The site on this target, ribosomal protein S6 from an unclassified Cryptomonas, poses a problem of mixed chemistry. Nonpolar side chains lie among acidic and amide groups on a helix, and the neighboring strand offers backbone groups for hydrogen bonding. A nanobody must cover the greasy parts without stranding the polar ones. All structures and binding outcomes here come from computer prediction, and none is measured.

Target sequence: MNVKNLSVVSYETVYLIKPDVSEEQLFKIIEHYQDMLMERGAKNIIVQNRGRRNLKYPIKKIKDSIYIQMNYDANGESVRLFEHSMKISEHVVRYLTVRCF

Starting nanobody: QVQLVESGGGLVQPGGSLRLSCAASGFTFKYTFFNWYRQVPGQGLEWVTSILASGSANYADSVKGRFTVSRDNPKSTVSLQMNSLKPEDTGVYYCMATDFGESSENHWGQGTQVTVSS

Predicted structure:
Amino acid sequence: MNVKNLSVVSYETVYLIKPDVSEEQLFKIIEHYQDMLMERGAKNIIVQNRGRRNLKYPIKKIKDSIYIQMNYDANGESVRLFEHSMKISEHVVRYLTVRCF
Amino acid sequence: QVQLVESGGGLVQPGGSLRLSCAASGFTFKYTFFNWYRQVPGQGLEWVTSILASGSANYADSVKGRFTVSRDNPKSTVSLQMNSLKPEDTGVYYCMATDFGESSENHWGQGTQVTVSS
């Protein structure tokens, strides 16, 4: 039986957004990332706003951030592109992706 | 208080159509993404479709081309038009809302039964 070379795996990404964004800016950032994942074929995307939380260790003098969690099914290429977009974002302080299987 | 109420389920012959509706209240509709899921007997919960506030949508491969999700923000409703229905589409269909306000909870409706059978 042939195995597809585009394996779909469950991932969880948590990304931290600077706390100075407005509610509208926050929503637009979240919608942008979900739309990007959808365009790259990600499926079953569940997004949770975990709220504003103090950082255990400040990052670049930022002492708290807005925690967004996304759970989704995607291939590794989609994850790489998503992480690159977060890396160059002026709004995202930190991100971490883990495989959920 | 957040509420989602699905409706429009029923019994339909293979090849038929149904339109499901999800009436939403208790949150800011314009900052909300919606998903449809279905519980197929013996198979667990299956994702069907997502729709963003912008109206962008995607679909599970098994329903793409047959199902269309839409939203009516003034009426606070989400609809799922299901065409060319097959017996394997049988299940309980749930609407799920993700609200991006201060409350970060995902909200689920109670479900509506869809049965596709001769």

Numbering runs sequentially along each chain, not by an antibody scheme. At the start, the binder's CDR1 and CDR2 lie against the target helix around Phe27, CDR3 reaches the strand at Ile46 to Asn49, and the framework meets the loop at Lys43 and Asn44. Each variant is compared with the template, the best design so far. Edited residues are always the binder's.

The first edit is Ala57 to Thr, in CDR2, where alanine grazes target Met38. Predicted affinity is essentially unchanged, and the template stays. Threonine makes the same glancing contact, while binder Tyr31 loses its packing on target Glu23.

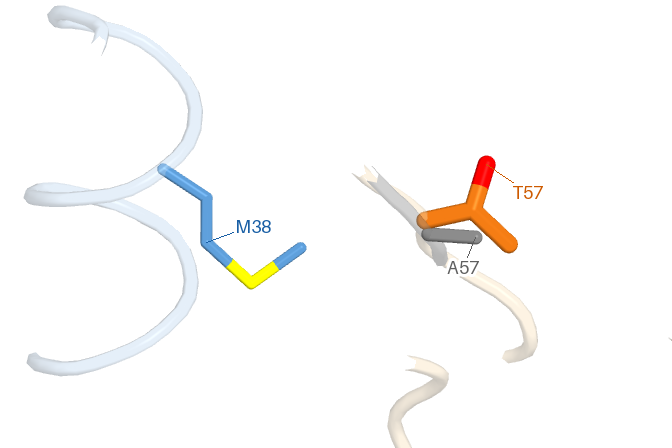
Ala57 to Thr beside target Met38, with the old side chain gray, the new one orange and target residues blue. Each close-up shows one of several predicted models, with close polar atoms joined by dashes; the text follows the consensus of the predictions, so the two can differ.

Phe33 to Ile in CDR1 comes with Thr98 to Lys and Asn106 to Asp in CDR3. Phe33 covers target Phe27, Ile30, Glu31 and Gln34, Thr98 rests on target Val47, and Asn106 skims the strand. Predicted affinity decreases sharply, and no reliable pose emerges. A lysine against nonpolar Val47 could be costly, but no edit can be singled out.

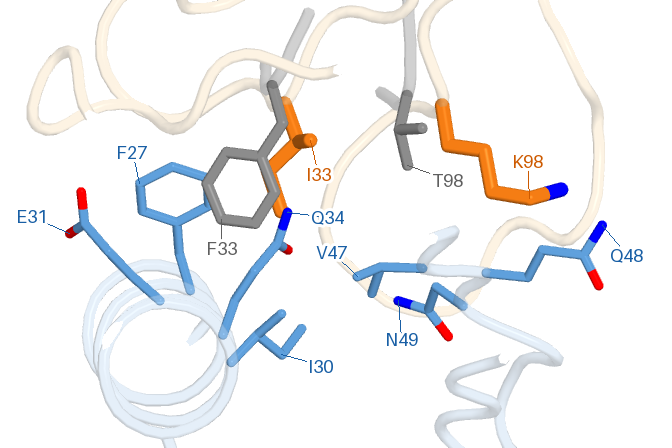
Phe33 to Ile and Thr98 to Lys, with target Phe27, Ile30, Gln34 and Val47.

Asn106 to Pro changes only the residue that skims target Ile46, Val47 and Gln48. This variant comes out ahead in the prediction and becomes the template. Proline packs against target Gln48, and the backbone of binder Phe100 gains a hydrogen bond to target Asn49. The ring probably restrains CDR3 in a shape suited to the strand.

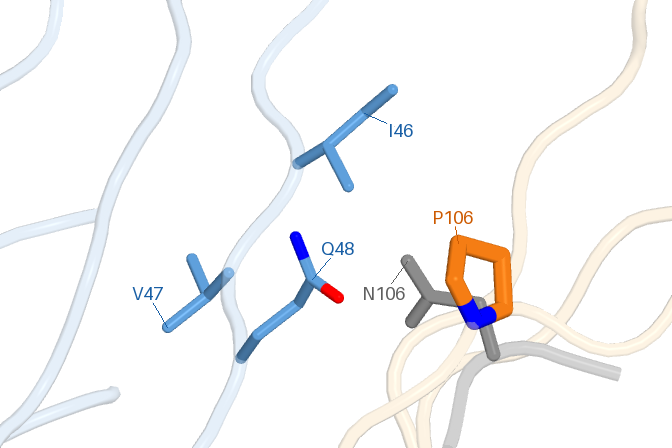
Asn106 to Pro beside target Ile46, Val47 and Gln48.

Phe100 to Leu, Glu102 to Arg and Glu105 to Gly all fall in CDR3. Phe100 packs on target Phe27, Ile30 and Val47, Glu102 has no steady partner, and Glu105 brushes target Gln48. The prediction is about level, so none is kept. Leucine holds the same patch and adds target Gln48, while arginine and glycine make only faint contact. Binder Asn35 and Thr98 gain hydrogen bonds to the target backbone, without apparent benefit. Position 100 seems not to need an aromatic ring.

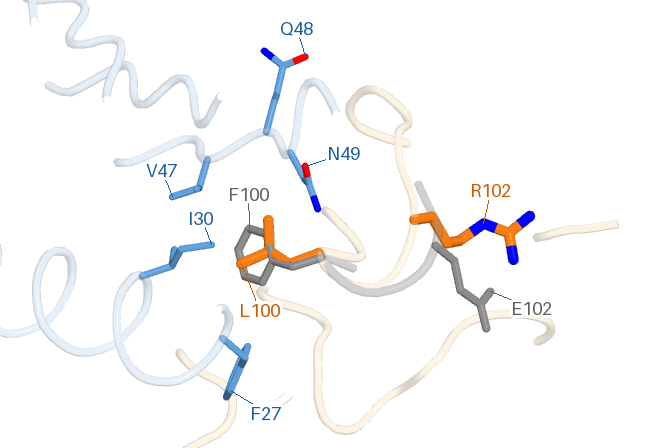
Phe100 to Leu and Glu102 to Arg, with target Phe27, Ile30, Val47 and Asn49.

Another variant combines Phe33 to Glu, Phe100 to Tyr and Ser104 to Asp. Both phenylalanines cover target Phe27 and Ile30, and Ser104 lightly meets target Gln48 and Asn49. The set is predicted to destabilize the complex severely, leaving its geometry unresolved. A carboxylate near target Glu31 or a hydroxyl in the nonpolar patch could be responsible.

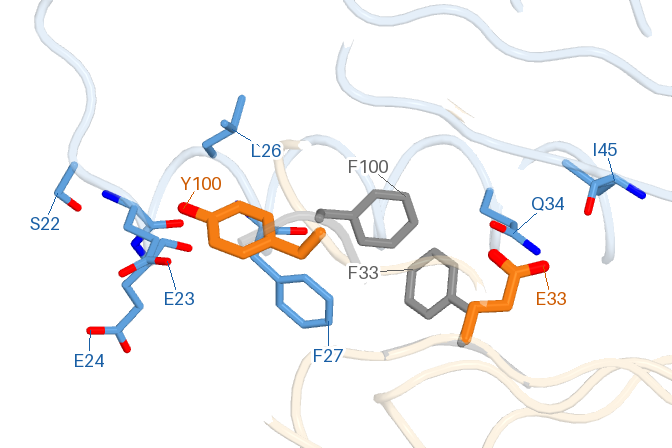
Phe100 to Tyr and Phe33 to Glu, laid onto the template's pose, with target Glu23, Leu26, Phe27 and Gln34.

Ser103 to Arg alters a CDR3 residue with no lasting target contact. Predicted affinity holds steady, and the edit is set aside. The new hydrogen bond to target Asn49 runs from backbone to backbone, so it makes no direct use of the charge.

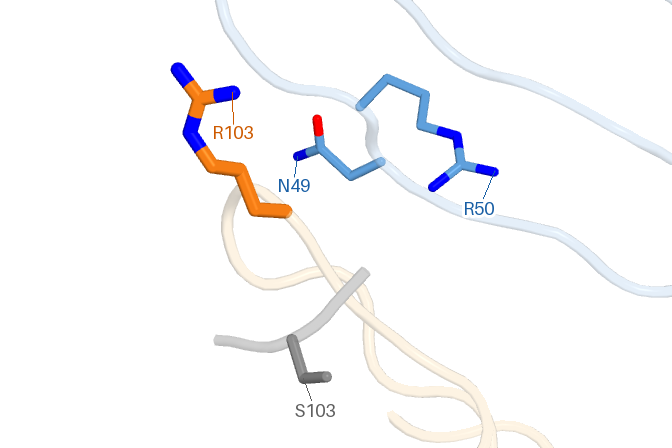
Ser103 to Arg near target Asn49 and Arg50, with the old binder laid onto the new pose.

In CDR1, Lys30 to Ile joins Tyr31 to Phe and Asn35 to Leu. Lys30 grazes target Phe27, Tyr31 packs on target Glu23 and Phe27, and Asn35 just reaches target Ile45. The variant comes out far behind in the prediction, with no dependable pose. Each edit removes a polar group, so together they may leave the loop too greasy for this partly acidic surface.

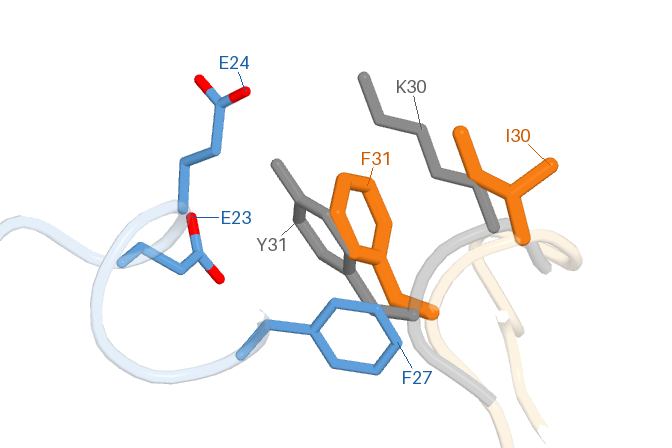
Tyr31 to Phe and Lys30 to Ile, laid onto the template's pose, with target Glu23, Glu24 and Phe27.

Asn58 to Leu and Tyr59 to Glu in CDR2 accompany Gly101 to Lys in CDR3. Asn58 packs on target Met38 and hydrogen-bonds to the backbone of target Ala42, while Tyr59 and Gly101 brush target Lys43 and Glu23, respectively. The combination is expected to reduce affinity greatly, and its placement is uncertain. Leucine cannot replace the amide's hydrogen bond, which is one possible cause.

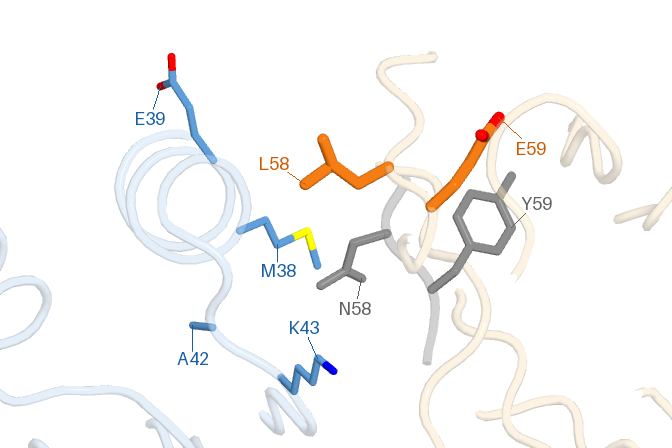
Asn58 to Leu and Tyr59 to Glu, with target Met38, Ala42 and Lys43.

Asn35 to Ala, Phe100 to Trp and Pro106 to Arg replace residues that touch target Ile45, the nonpolar patch and Gln48, respectively. Predicted affinity decreases steeply, and no credible pose is found. Tryptophan may be too bulky, but the variant also gives up the helpful proline.

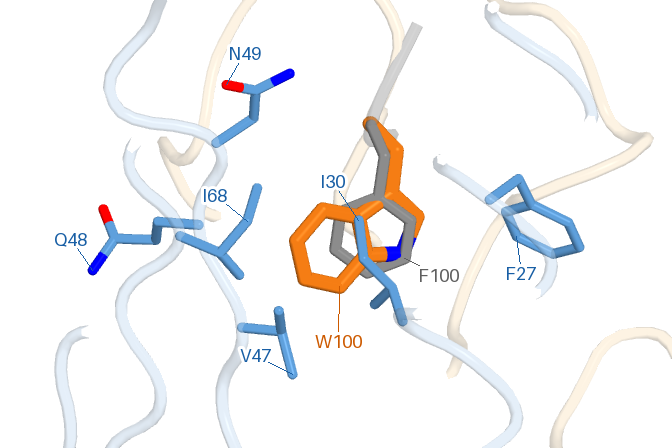
Phe100 to Trp, laid onto the template's pose, with target Phe27, Ile30, Val47 and Ile68.

Ser56 to Lys changes a CDR2 residue in faint contact with target Asp35 and Met38. The prediction hardly moves, and the template stands. Lysine forms a salt bridge with target Asp35 and binder Asn35 bonds to the backbone of target Ile45, but binder Phe100 loses its bond to target Asn49. These changes may cancel, and a salt bridge exposed to water often adds little.

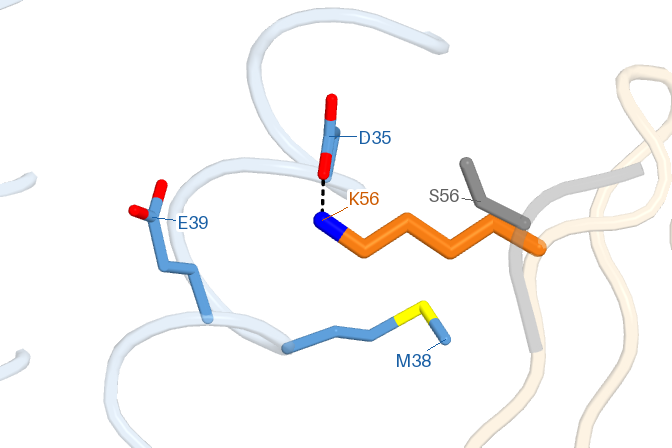
Ser56 to Lys beside target Asp35, Met38 and Glu39.

Phe33 to Arg, on its own, replaces the ring lying over target Phe27, Ile30, Glu31 and Gln34. It is predicted to destabilize the complex greatly, with no trustworthy pose. Although target Glu31 is close, a long, charged side chain probably fits poorly between the helix and the binder.

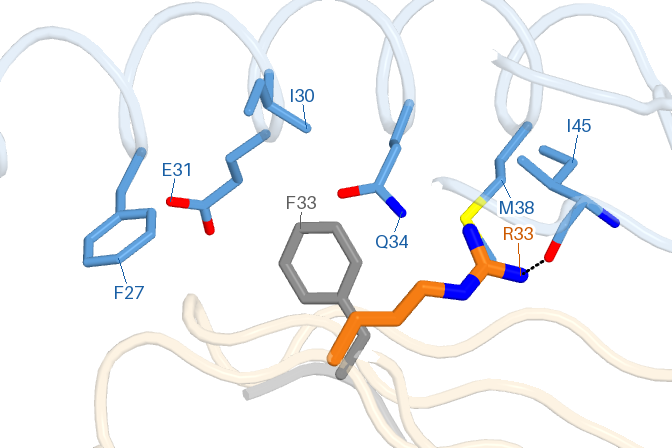
Phe33 to Arg, with target Phe27, Ile30, Glu31 and Gln34.

Lys30 to Asp reverses the charge of a residue that only grazes target Phe27. Predicted affinity stays about the same, and lysine is retained. Aspartate grazes that ring too, suggesting that the lysine's charge contributes little.

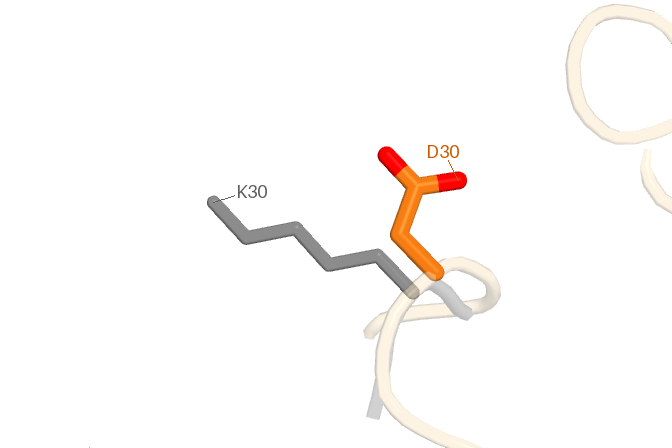
Lys30 to Asp, with no target residue close enough to be drawn.

Phe33 to Asn and Phe100 to Val replace the rings over target Phe27 and Ile30, while Ser103 to Arg returns at a position without steady contact. Predicted affinity increases, and all three enter the template. Asn33 hydrogen-bonds to target Gln34, Val100 packs on target Ile30 and Val47 and keeps the backbone bond to Asn49, and Arg103 skims the strand. Binder Asn35 bonds to the backbone of target Ile45. CDR2 loses its backbone bonds to target Glu31, and its Ser54 bonds to target Asp35 instead. Since Arg103 alone made no difference, the smaller side chains may be letting the binder settle differently, though neither is tested separately.

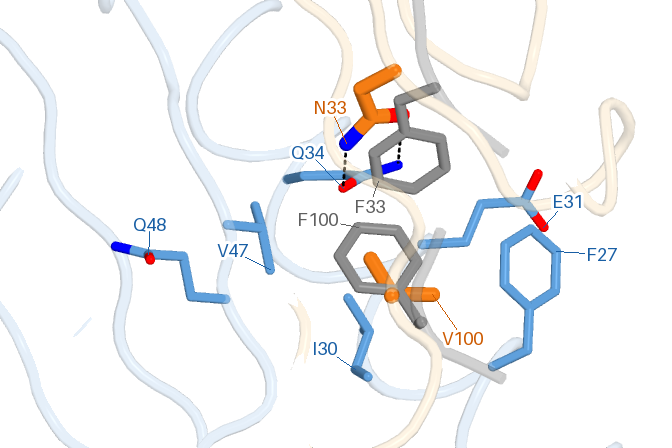
Phe100 to Val and Phe33 to Asn, with target Phe27, Ile30, Gln34 and Val47.

Asn33 to His, Glu102 to Ser and Arg103 to Pro change the partner of target Gln34 and residues lightly touching the strand near target Asn49. This variant comes out behind in the prediction and is dropped. Histidine still bonds to Gln34 and also packs on it, serine stays near Asn49, and proline packs on target Gly51. These contacts do not explain the loss.

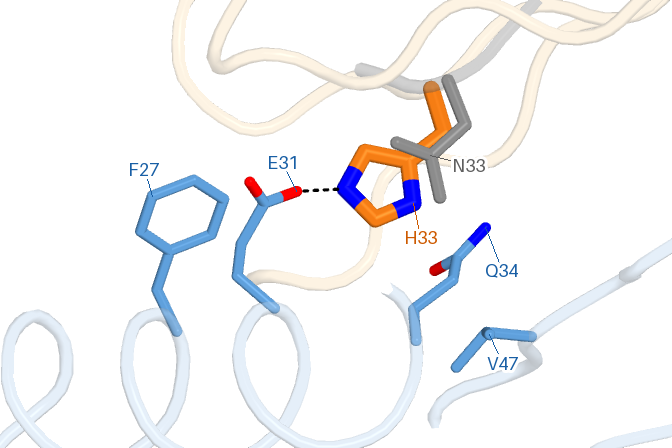
Asn33 to His, with target Phe27, Glu31, Gln34 and Val47.

Lys30 to Pro, Ser54 to Phe and Thr98 to Leu span all three CDRs. Lys30 brushes target Phe27, Ser54 packs on target Glu31 and bonds to target Asp35, and Thr98 skims the strand. The edits are expected to reduce affinity drastically, and the pose becomes unreliable. Swapping a small hydroxyl for a large ring among acidic residues is a plausible cause, though proline could also distort CDR1.

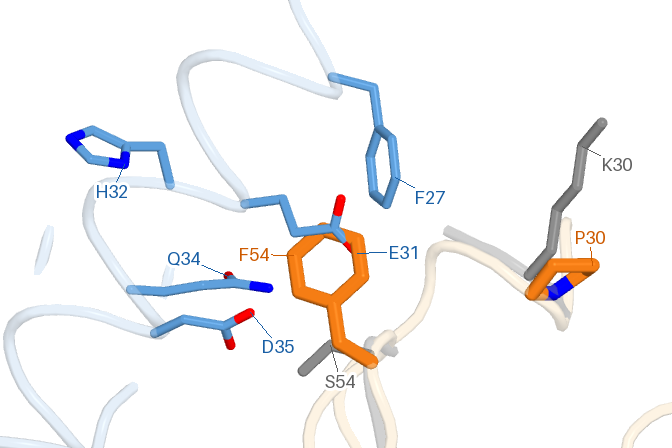
Ser54 to Phe and Lys30 to Pro, laid onto the template's pose, with target Phe27, Glu31 and Asp35.

Lys30 to Arg comes with Asp99 to His and Gly101 to Val in CDR3. Lys30 and Gly101 make slight contact with target Phe27 and Asn49, respectively, and Asp99 has no steady partner. The set is predicted to stabilize the complex and is adopted. Arg30 packs on target Phe27 and forms a salt bridge with target Glu24. Val101 packs on target Glu23 and Phe27, with a backbone bond to target Asn49, which His99 only brushes. Better coverage of Phe27 may outweigh the like charges now close together: binder Arg30 with target Lys28, and binder Glu102 with target Glu23.

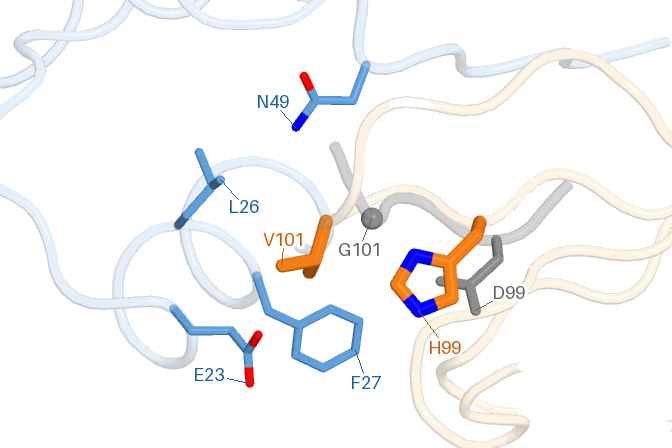
Gly101 to Val and Asp99 to His, with target Glu23, Leu26, Phe27 and Asn49.

This template is the best design overall, carrying Arg30, Asn33, His99, Val100, Val101, Arg103 and Pro106. It comes out far ahead of the start in the prediction, with a confidently modelled interface.

Final nanobody: QVQLVESGGGLVQPGGSLRLSCAASGFTFRYTNFNWYRQVPGQGLEWVTSILASGSANYADSVKGRFTVSRDNPKSTVSLQMNSLKPEDTGVYYCMATHVVERSEPHWGQGTQVTVSS

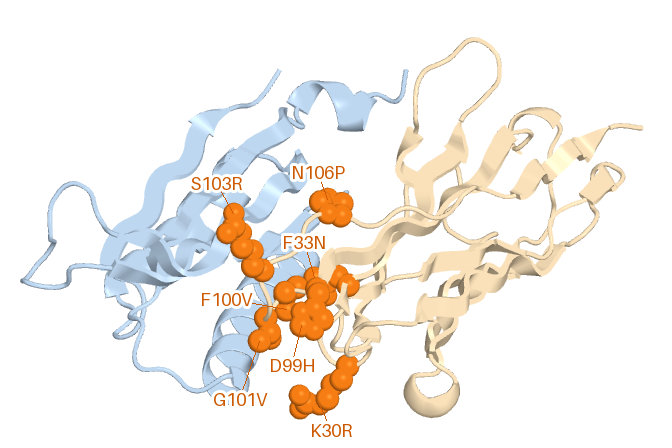
The whole final complex, with the target pale blue, the binder pale orange and side chains that differ from the start as orange spheres.

The predictions favor covering target Phe27, Ile30 and Val47 with compact nonpolar side chains at binder positions 100 and 101, whose backbones bond to target Asn49. They favor proline at 106, the only gain traced to a single edit. Along the helix, the preferred combination pairs binder Arg30 and Tyr31 with target Glu24, binder Asn33 with target Gln34, and binder Ser54 with target Asp35. Binder Asn35, Asn58 and Thr98 supply small polar groups to the target backbone. The framework's Tyr37, Trp47 and Asp61 hold target Lys43 and Asn44, though they are never varied.

The predictions argue against arginine at binder position 33. Less firmly, because those edits come in groups, they disfavor glutamate there, rings larger than phenylalanine at 100, and greasy replacements for the small polar residues. Changing the charge at a peripheral position, on its own, brings no predicted gain.